Interviewer: Which surface does this nanobody cover on the bacterial divalent-cation tolerance protein CutA?

The target sequence is: MKFLFVYVTCKDRAEALNVGRAVVEARLAACANIIDGMDSIYWWQGELQVEKEAILIMKSRRDLFAELTAKVKSVHSYQVPCVVALPIEAGNEDYLNWLMAETKAIDMTK

The starting binder is: QVQLQESGGGLVQAGGSLRLSCAASGSDSSFEYMGWYRQAPGKQREFVAISDDDDTYYAGSVKGRFTISRDNAKNTVYLQMNSLEPEDTAVYYCNVLVNEKGYWGQGTQVTVSA

This is the structural model for those sequences.
């Protein structure tokens, strides 16, 4: 099983909570962590932006990532939201078992 | 197409043992993971155990009682279930991932009587 550390940026804490809640309620991630107070610098439509944002971190599985991304996009305010993932190289056994137990099974095909 | 054949279910008294098997066919590629889920009447399907090439993972309710193993030469996954309890009564489904697609068996009934 490949576990993922999922990184999402949101316009503020309220959005990060809302998105994280939607994903966890759907069992597409086992948990969500919200960190407020990030400064972001990026190019958008030819202009350099400096914005306050919030960080949403979720722990999930590679086989759920496409569904997770779709859920984030469905509730996120951004046209092009940051939804990226890093592989979890290692974790304590009991935590990873819990992650498996708290996420949904992949959908049955037809 | 991938096909899964489950076997080994049945009726057993509490404290007894069963061994489930699931043989996979119809893929030239190695299976990334093979495992088991279960569904009791009126409940959602729940995780039991999964094996990949490197690691095994177990639901807390079965850890220490159930053992998952694979025979990669036969594309077969096994679930040895010991110290069975009435709460283990469910349909057990084989689940596999290959070529980024998940597949499910039709299920095998396990019934544990008090």
């Amino acid at each position: 099983m490949k576990f993922l550390f999922v990184y999402v940026t949101c316009k503020d804490r309220a959005e990060a909570l809302n998105v994280g809640r939607a994903v966890v309620e759907a069992r597409l991630a086992a948990c969500a962590n919200i960190i407020d107070g990030m400064d972001s610098i990026y190019w958008w439509q030819g202009e350099l932006q400096v914005e306050k944002e919030a960080i949403l971190i979720m722990k999930s599985r590679r086989d759920l990532f496409a569904e997770l991304t779709a859920k984030v996009k469905s509730v996120h305010s951004y046209q092009v939201p940051c939804v990226v993932a890093l592989p979890i190289e290692a974790g304590n056994e009991d935590y990873l078992n819990w992650l498996m137990a708290e996420t949904k099974a992949i959908d049955m095909t037809k | 197409q991938v096909q899964l054949q489950e076997s080994g279910g049945g009726l057993v008294q509490a404290g007894g043992s069963l061994r489930l098997s699931c043989a996979a066919s119809g893929s030239d590629s190695s299976f990334e993971y093979m495992g088991w889920y279960r569904q009791a009447p009126g409940k959602q399907r729940e995780f039991v155990a999964i094996s990949d090439d490197d690691d095994t993972y177990y639901a807390g309710s079965v850890k220490g009682r159930f053992t998952i193993s694979r025979d990669n030469a036969k594309n077969t996954v096994y679930l040895q279930m010991n110290s069975l309890e009435p709460e283990d009564t469910a349909v057990y489904y084989c689940n596999v991932l290959v070529n980024e697609k998940g597949y499910w068996g039709q299920g095998t009934q396990v019934t544990v009587s008090a």

Designer: It covers the target's N-terminus, last helix and following tail. All structures and outcomes here are computed, with no experimental check. Numbering is sequential along each chain, without an antibody scheme.

Binder Y33 in CDR1 lies against target M1 and hydrogen-bonds to D63. In CDR2, D52 bonds to the backbone of target M1, Y57 rests on M1, F3 and L96, and the Y58 backbone bonds to N97. From the framework, F47 covers target M100 and A101, Y37 meets A105, W104 meets A105 and M108, and K63 forms salt bridges with E93 and D94.

Interviewer: Does binding rise after N95R, in the binder's CDR3?

Designer: No, it is predicted to fall sharply. N95 only grazes target I106, and with arginine the binder has no reliable placement. A long, charged side chain may fit poorly beside that hydrophobic residue.

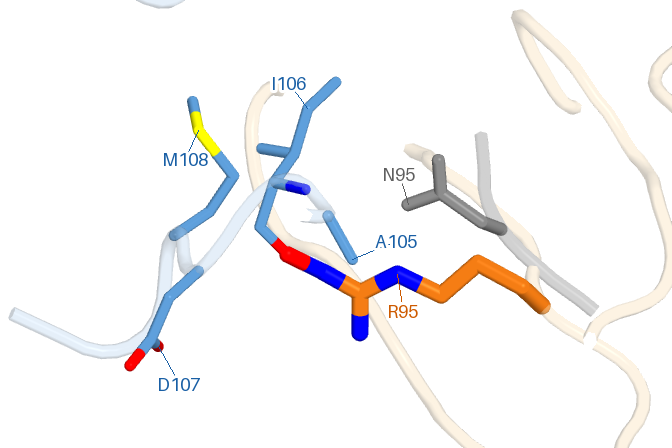
N95R near target A105, I106, D107 and M108, with the old side chain gray, the new one orange and target residues blue. Only one of the repeated predictions is pictured each time, with dashes for its possible hydrogen bonds; only those that persist from model to model count as bonds in the text.

Interviewer: Would G102F, also in CDR3, bind weaker or stronger than the running best?

Designer: Much weaker, in the prediction. G102 brushes target I106 and T109, while the variant finds no convincing pose. The ring may lack room, or the loop may need glycine's flexibility.

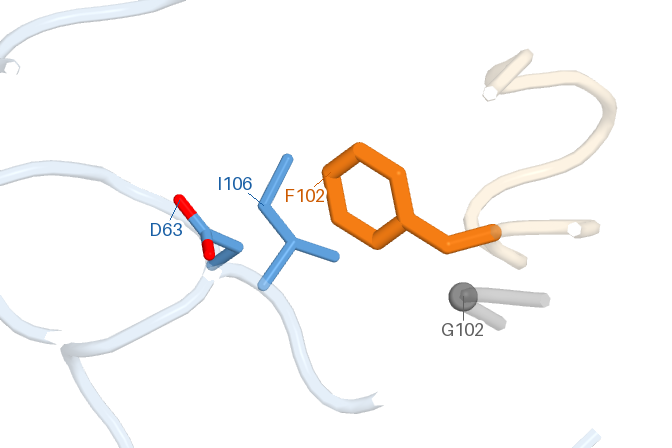
G102F with target D63 and I106.

Interviewer: Would you keep or drop Y57S with Y58W?

Designer: Drop them; predicted binding suffers badly. Serine removes the ring lying on target M1, F3 and L96, and tryptophan enlarges the residue whose backbone bonds to N97. No dependable complex emerges, and the pairing hides which substitution is responsible.

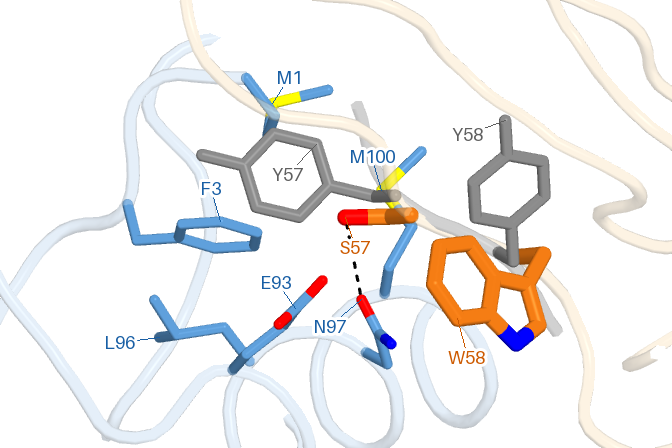
Y57S and Y58W with target M1, F3, L96 and N97.

Interviewer: How do you rate I50M, in CDR2?

Designer: Neutral, by the prediction. Methionine settles against target M1 and M100, which isoleucine only skims, and binder Y57 also reaches M100. The cost of ordering a flexible side chain may offset the closer fit. I50 stays.

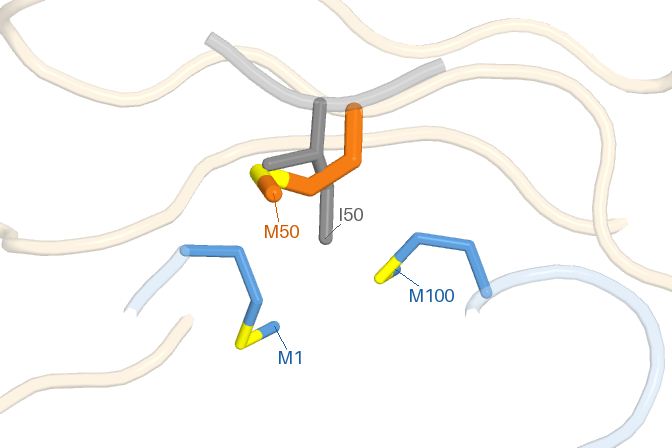
I50M with target M1 and M100.

Interviewer: Does binding rise with Y57H on its own?

Designer: No, computed binding stays flat. Histidine keeps target F3 and L96, gives up M1, and adds M100 and a hydrogen bond to N97. Another flat ring seems able to do the job, but the running best retains tyrosine.

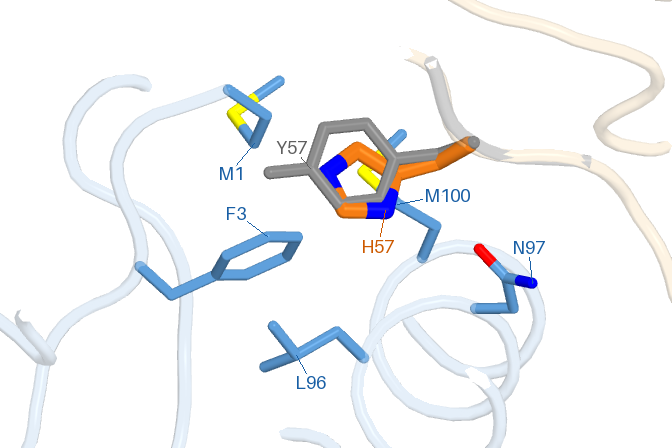
Y57H with target M1, F3, L96, N97 and M100.

Interviewer: Is Y33W with Y57K weaker or stronger?

Designer: It is expected to be far weaker. Both tyrosines on target M1 are replaced, including the one bonded to D63, and the binder's position becomes uncertain. Extra bulk at 33, charge at 57, or both could be at fault.

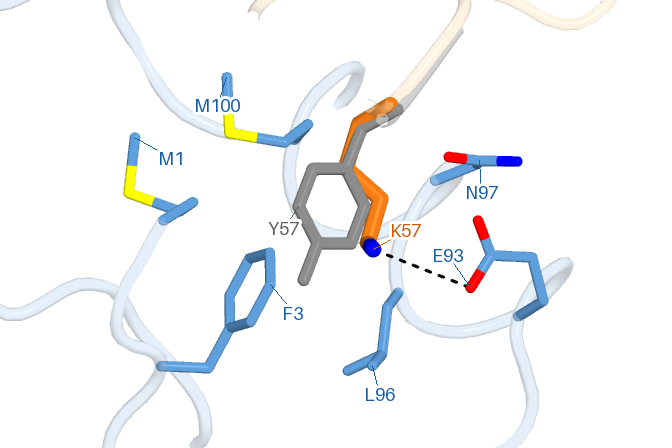
Y57K with target M1, F3, L96 and M100.

Interviewer: Keep or drop Y57G?

Designer: Drop it; modelled binding falls steeply. Glycine offers no side chain to cover target M1, F3 and L96, and no trustworthy pose remains. This single substitution suggests that the ring is an anchor.

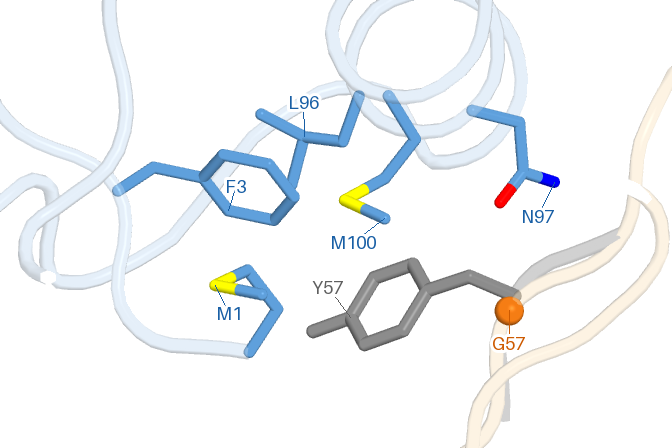
Y57G with target M1, F3 and L96.

Interviewer: What is your rating of N99D, in CDR3?

Designer: Most likely neutral for predicted binding. Neither side chain holds a contact with the target. Binder Y33 moves against target D63 without evident benefit, and N99 stays.

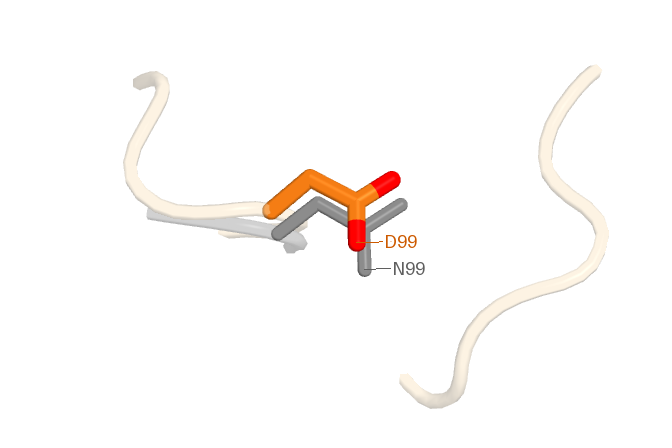
N99D, with no target residue close enough to draw.

Interviewer: Does E32I, in CDR1, raise binding?

Designer: No, it lowers it in the prediction. Glutamate lightly touches target K2, whereas isoleucine has no lasting contact, although binder Y57 gains M100. The acid probably supplies a useful attraction to the lysine.

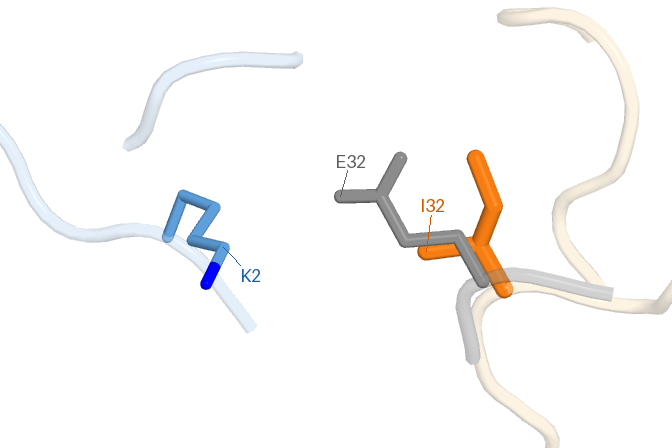
E32I with target K2.

Interviewer: Would Y33V bind weaker or stronger?

Designer: Weaker, as modelled. Valine meets target I106 but loses M1 and the hydrogen bond to D63, and binder Y57 also leaves M1. Tyrosine seems suited to this spot because it pairs a broad ring with a hydroxyl.

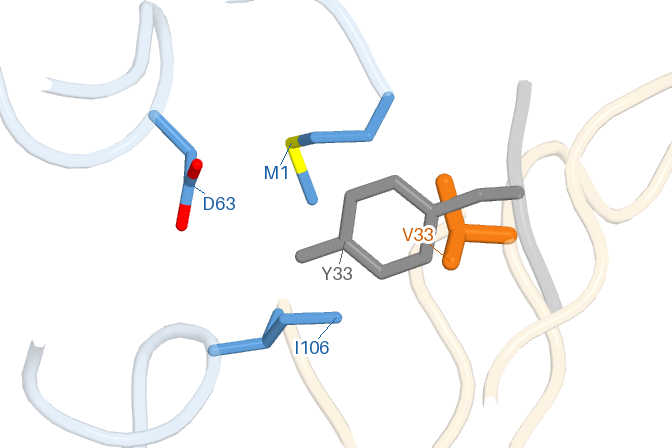
Y33V with target M1, D63 and I106.

Interviewer: Would you keep N95V with K101E, both in CDR3?

Designer: Keep them; predicted binding improves, and this becomes the running best. V95 grazes target I106 as asparagine did, neither residue at 101 has a stable contact, and binder Y33 now leans on D63. Those contacts explain little. Valine may suit the hydrophobic neighbour, or glutamate the nearby target K110, but neither substitution can be credited alone.

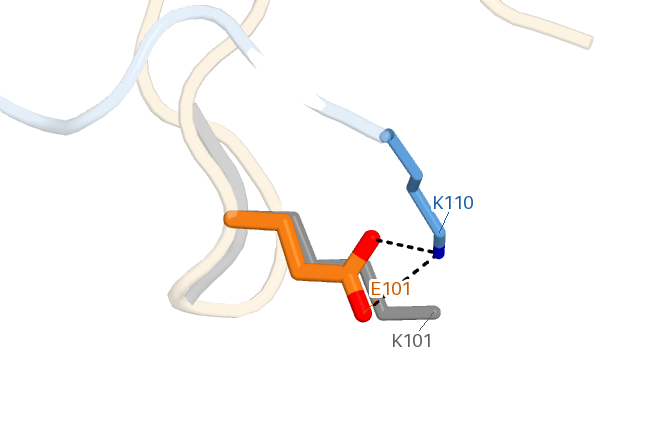
K101E with target K110.

Interviewer: How does Y57W rate on that background?

Designer: Harmful, according to the prediction. Here Y57 spans target M1, F3, L96 and M100. Tryptophan holds only M1 and F3, and binder Y33 stops packing against D63. The larger ring apparently fits less well, so tyrosine stays.

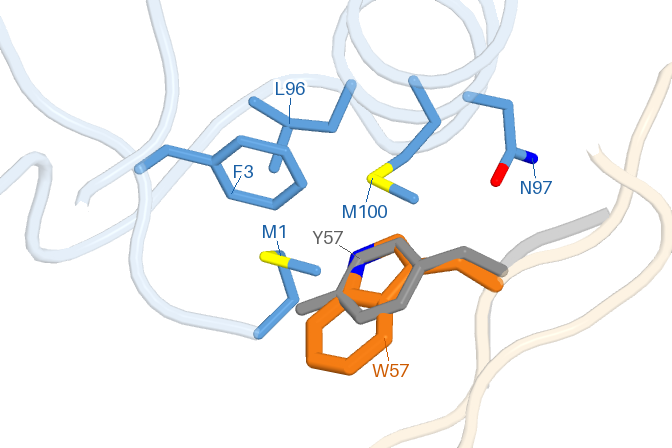
Y57W with target M1, F3, L96 and M100.

Interviewer: Does binding rise with Y57K alone?

Designer: No, computed binding drops heavily. Lysine reaches target F3, L96 and N97 but misses M1 and M100. Binder Y33 also loses target D63, and binder K63 loses its salt bridge to E93. A flexible, charged chain seems a poor stand-in for a ring on this hydrophobic patch.

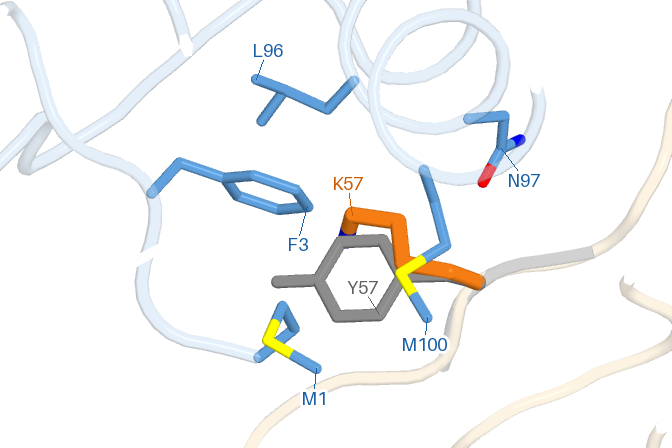
Y57K with target M1, F3, L96, N97 and M100.

Interviewer: Is D52M with L97N, in CDR2 and CDR3, weaker or stronger?

Designer: Far weaker, by the prediction. Binder 52 trades its packing and backbone bond at target M1 for contact with M100. Binder 97 leaves target D63 and merely brushes I106, while Y57 loses M1. The hold on the N-terminus appears to loosen, though either substitution could be the cause.

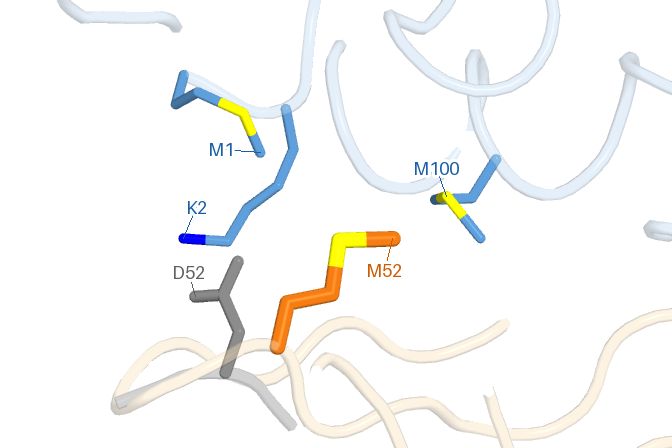
D52M with target M1, K2 and M100.

Interviewer: Keep or drop D52G?

Designer: Keep it; modelled binding improves, giving a new running best. Glycine makes no steady contact, but binder Y33 lets go of D63 and takes over the bond to the backbone of target M1. Binder E32 forms a salt bridge with K2, and Y37 reaches I106. Removing the side chain may let its neighbours settle more favorably.

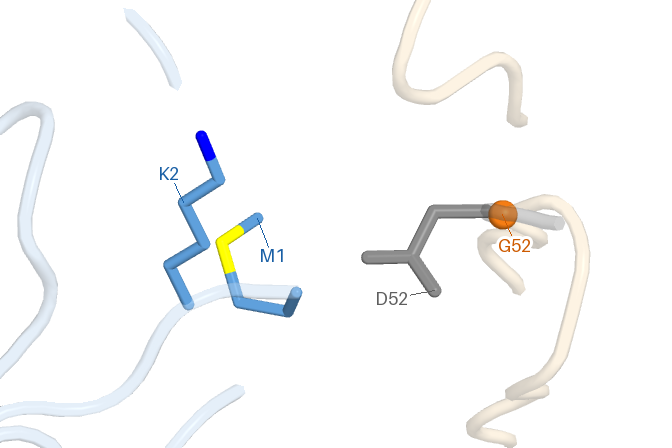
D52G with target M1 and K2.

Interviewer: How do you rate L97Y?

Designer: Beneficial, the prediction says, so it joins the running best. Leucine lies on target M1 and I106, while tyrosine spans D63 and I106. Binder Y33 switches from the M1 backbone back to D63, E32 packs against K2 without the salt bridge, and Y37 leaves I106. A ring with a polar tip plausibly suits a site that is part acidic, part hydrophobic.

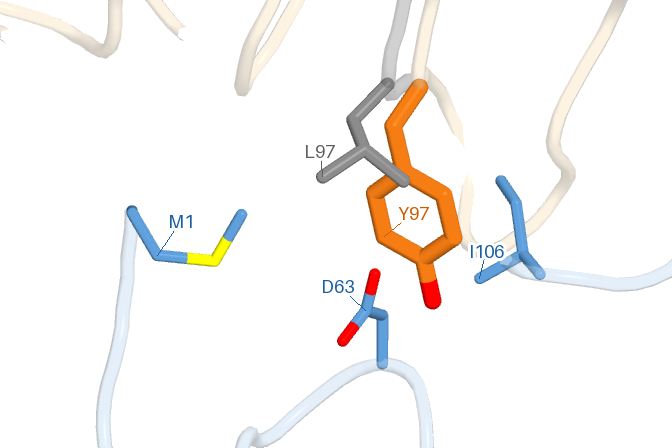
L97Y with target M1, D63 and I106.

Interviewer: Does binding rise after E100D, in CDR3?

Designer: No, it is predicted to fall. Binder E100 has no persistent contact, whereas aspartate forms salt bridges with target K2 and R62. Binder E32 also bridges to K2, and Y97 gains M1, but Y33 again exchanges D63 for the M1 backbone. The contacts don't clearly explain the decline, though exposed salt bridges often add little. Glutamate stays.

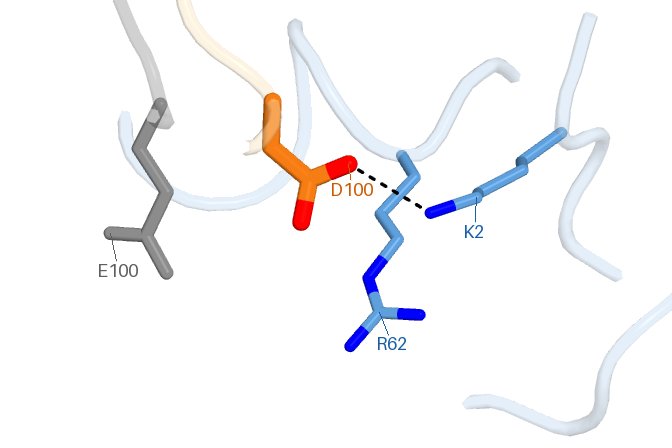
E100D with target K2 and R62.

Interviewer: Would T56S, in CDR2, be weaker or stronger?

Designer: Probably neither; computed binding is roughly equal. Threonine has no regular contact, serine just grazes target E93, and binder Y103 picks up T109. The position seems peripheral, and T56 stays.

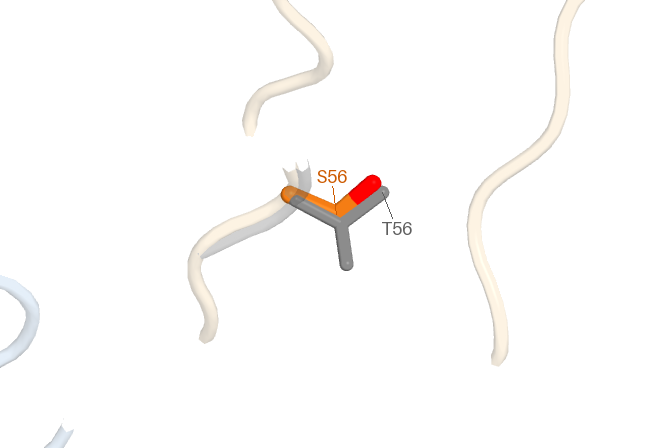
T56S, with no target residue near enough to draw.

Interviewer: Which design is best overall?

Designer: The one carrying D52G, N95V, L97Y and K101E. It is predicted to bind far better than the start, with a confidently modelled interface.

Its sequence is: QVQLQESGGGLVQAGGSLRLSCAASGSDSSFEYMGWYRQAPGKQREFVAISGDDDTYYAGSVKGRFTISRDNAKNTVYLQMNSLEPEDTAVYYCVVYVNEEGYWGQGTQVTVSA

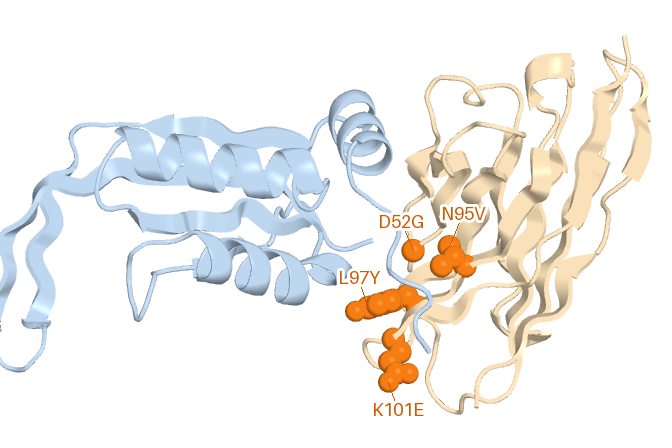
The final complex, with the target pale blue, the binder pale orange and the side chains that differ from the start as orange spheres.

Interviewer: What does this target want from a binder?

Designer: The predictions favor a moderately sized ring at binder 57, tyrosine or histidine, over the hydrophobic patch of target M1, F3, L96 and M100. They favor tyrosines at 33 and 97 around target D63, with Y33 also covering M1 and Y97 covering I106. Glutamate suits 32, beside target K2. Glycine suits 52, and binder D55 ends up bonding to the M1 backbone. V95, against target I106, and E101 are supported only as a pair.

The framework carries much of the remainder, although none of these contacts is varied: F47 on target M100 and A101, Y37 and W104 on the tail, and K63 with E93 and D94. The binder's Y58 backbone keeps its bond to N97.

The predictions argue against glycine, lysine or tryptophan at binder 57, valine at 33, isoleucine at 32, arginine at 95, aspartate at 100 and phenylalanine at 102. They also caution against chasing contacts for their own sake, since new salt bridges can accompany weaker modelled binding, and removing a bonded side chain can improve it.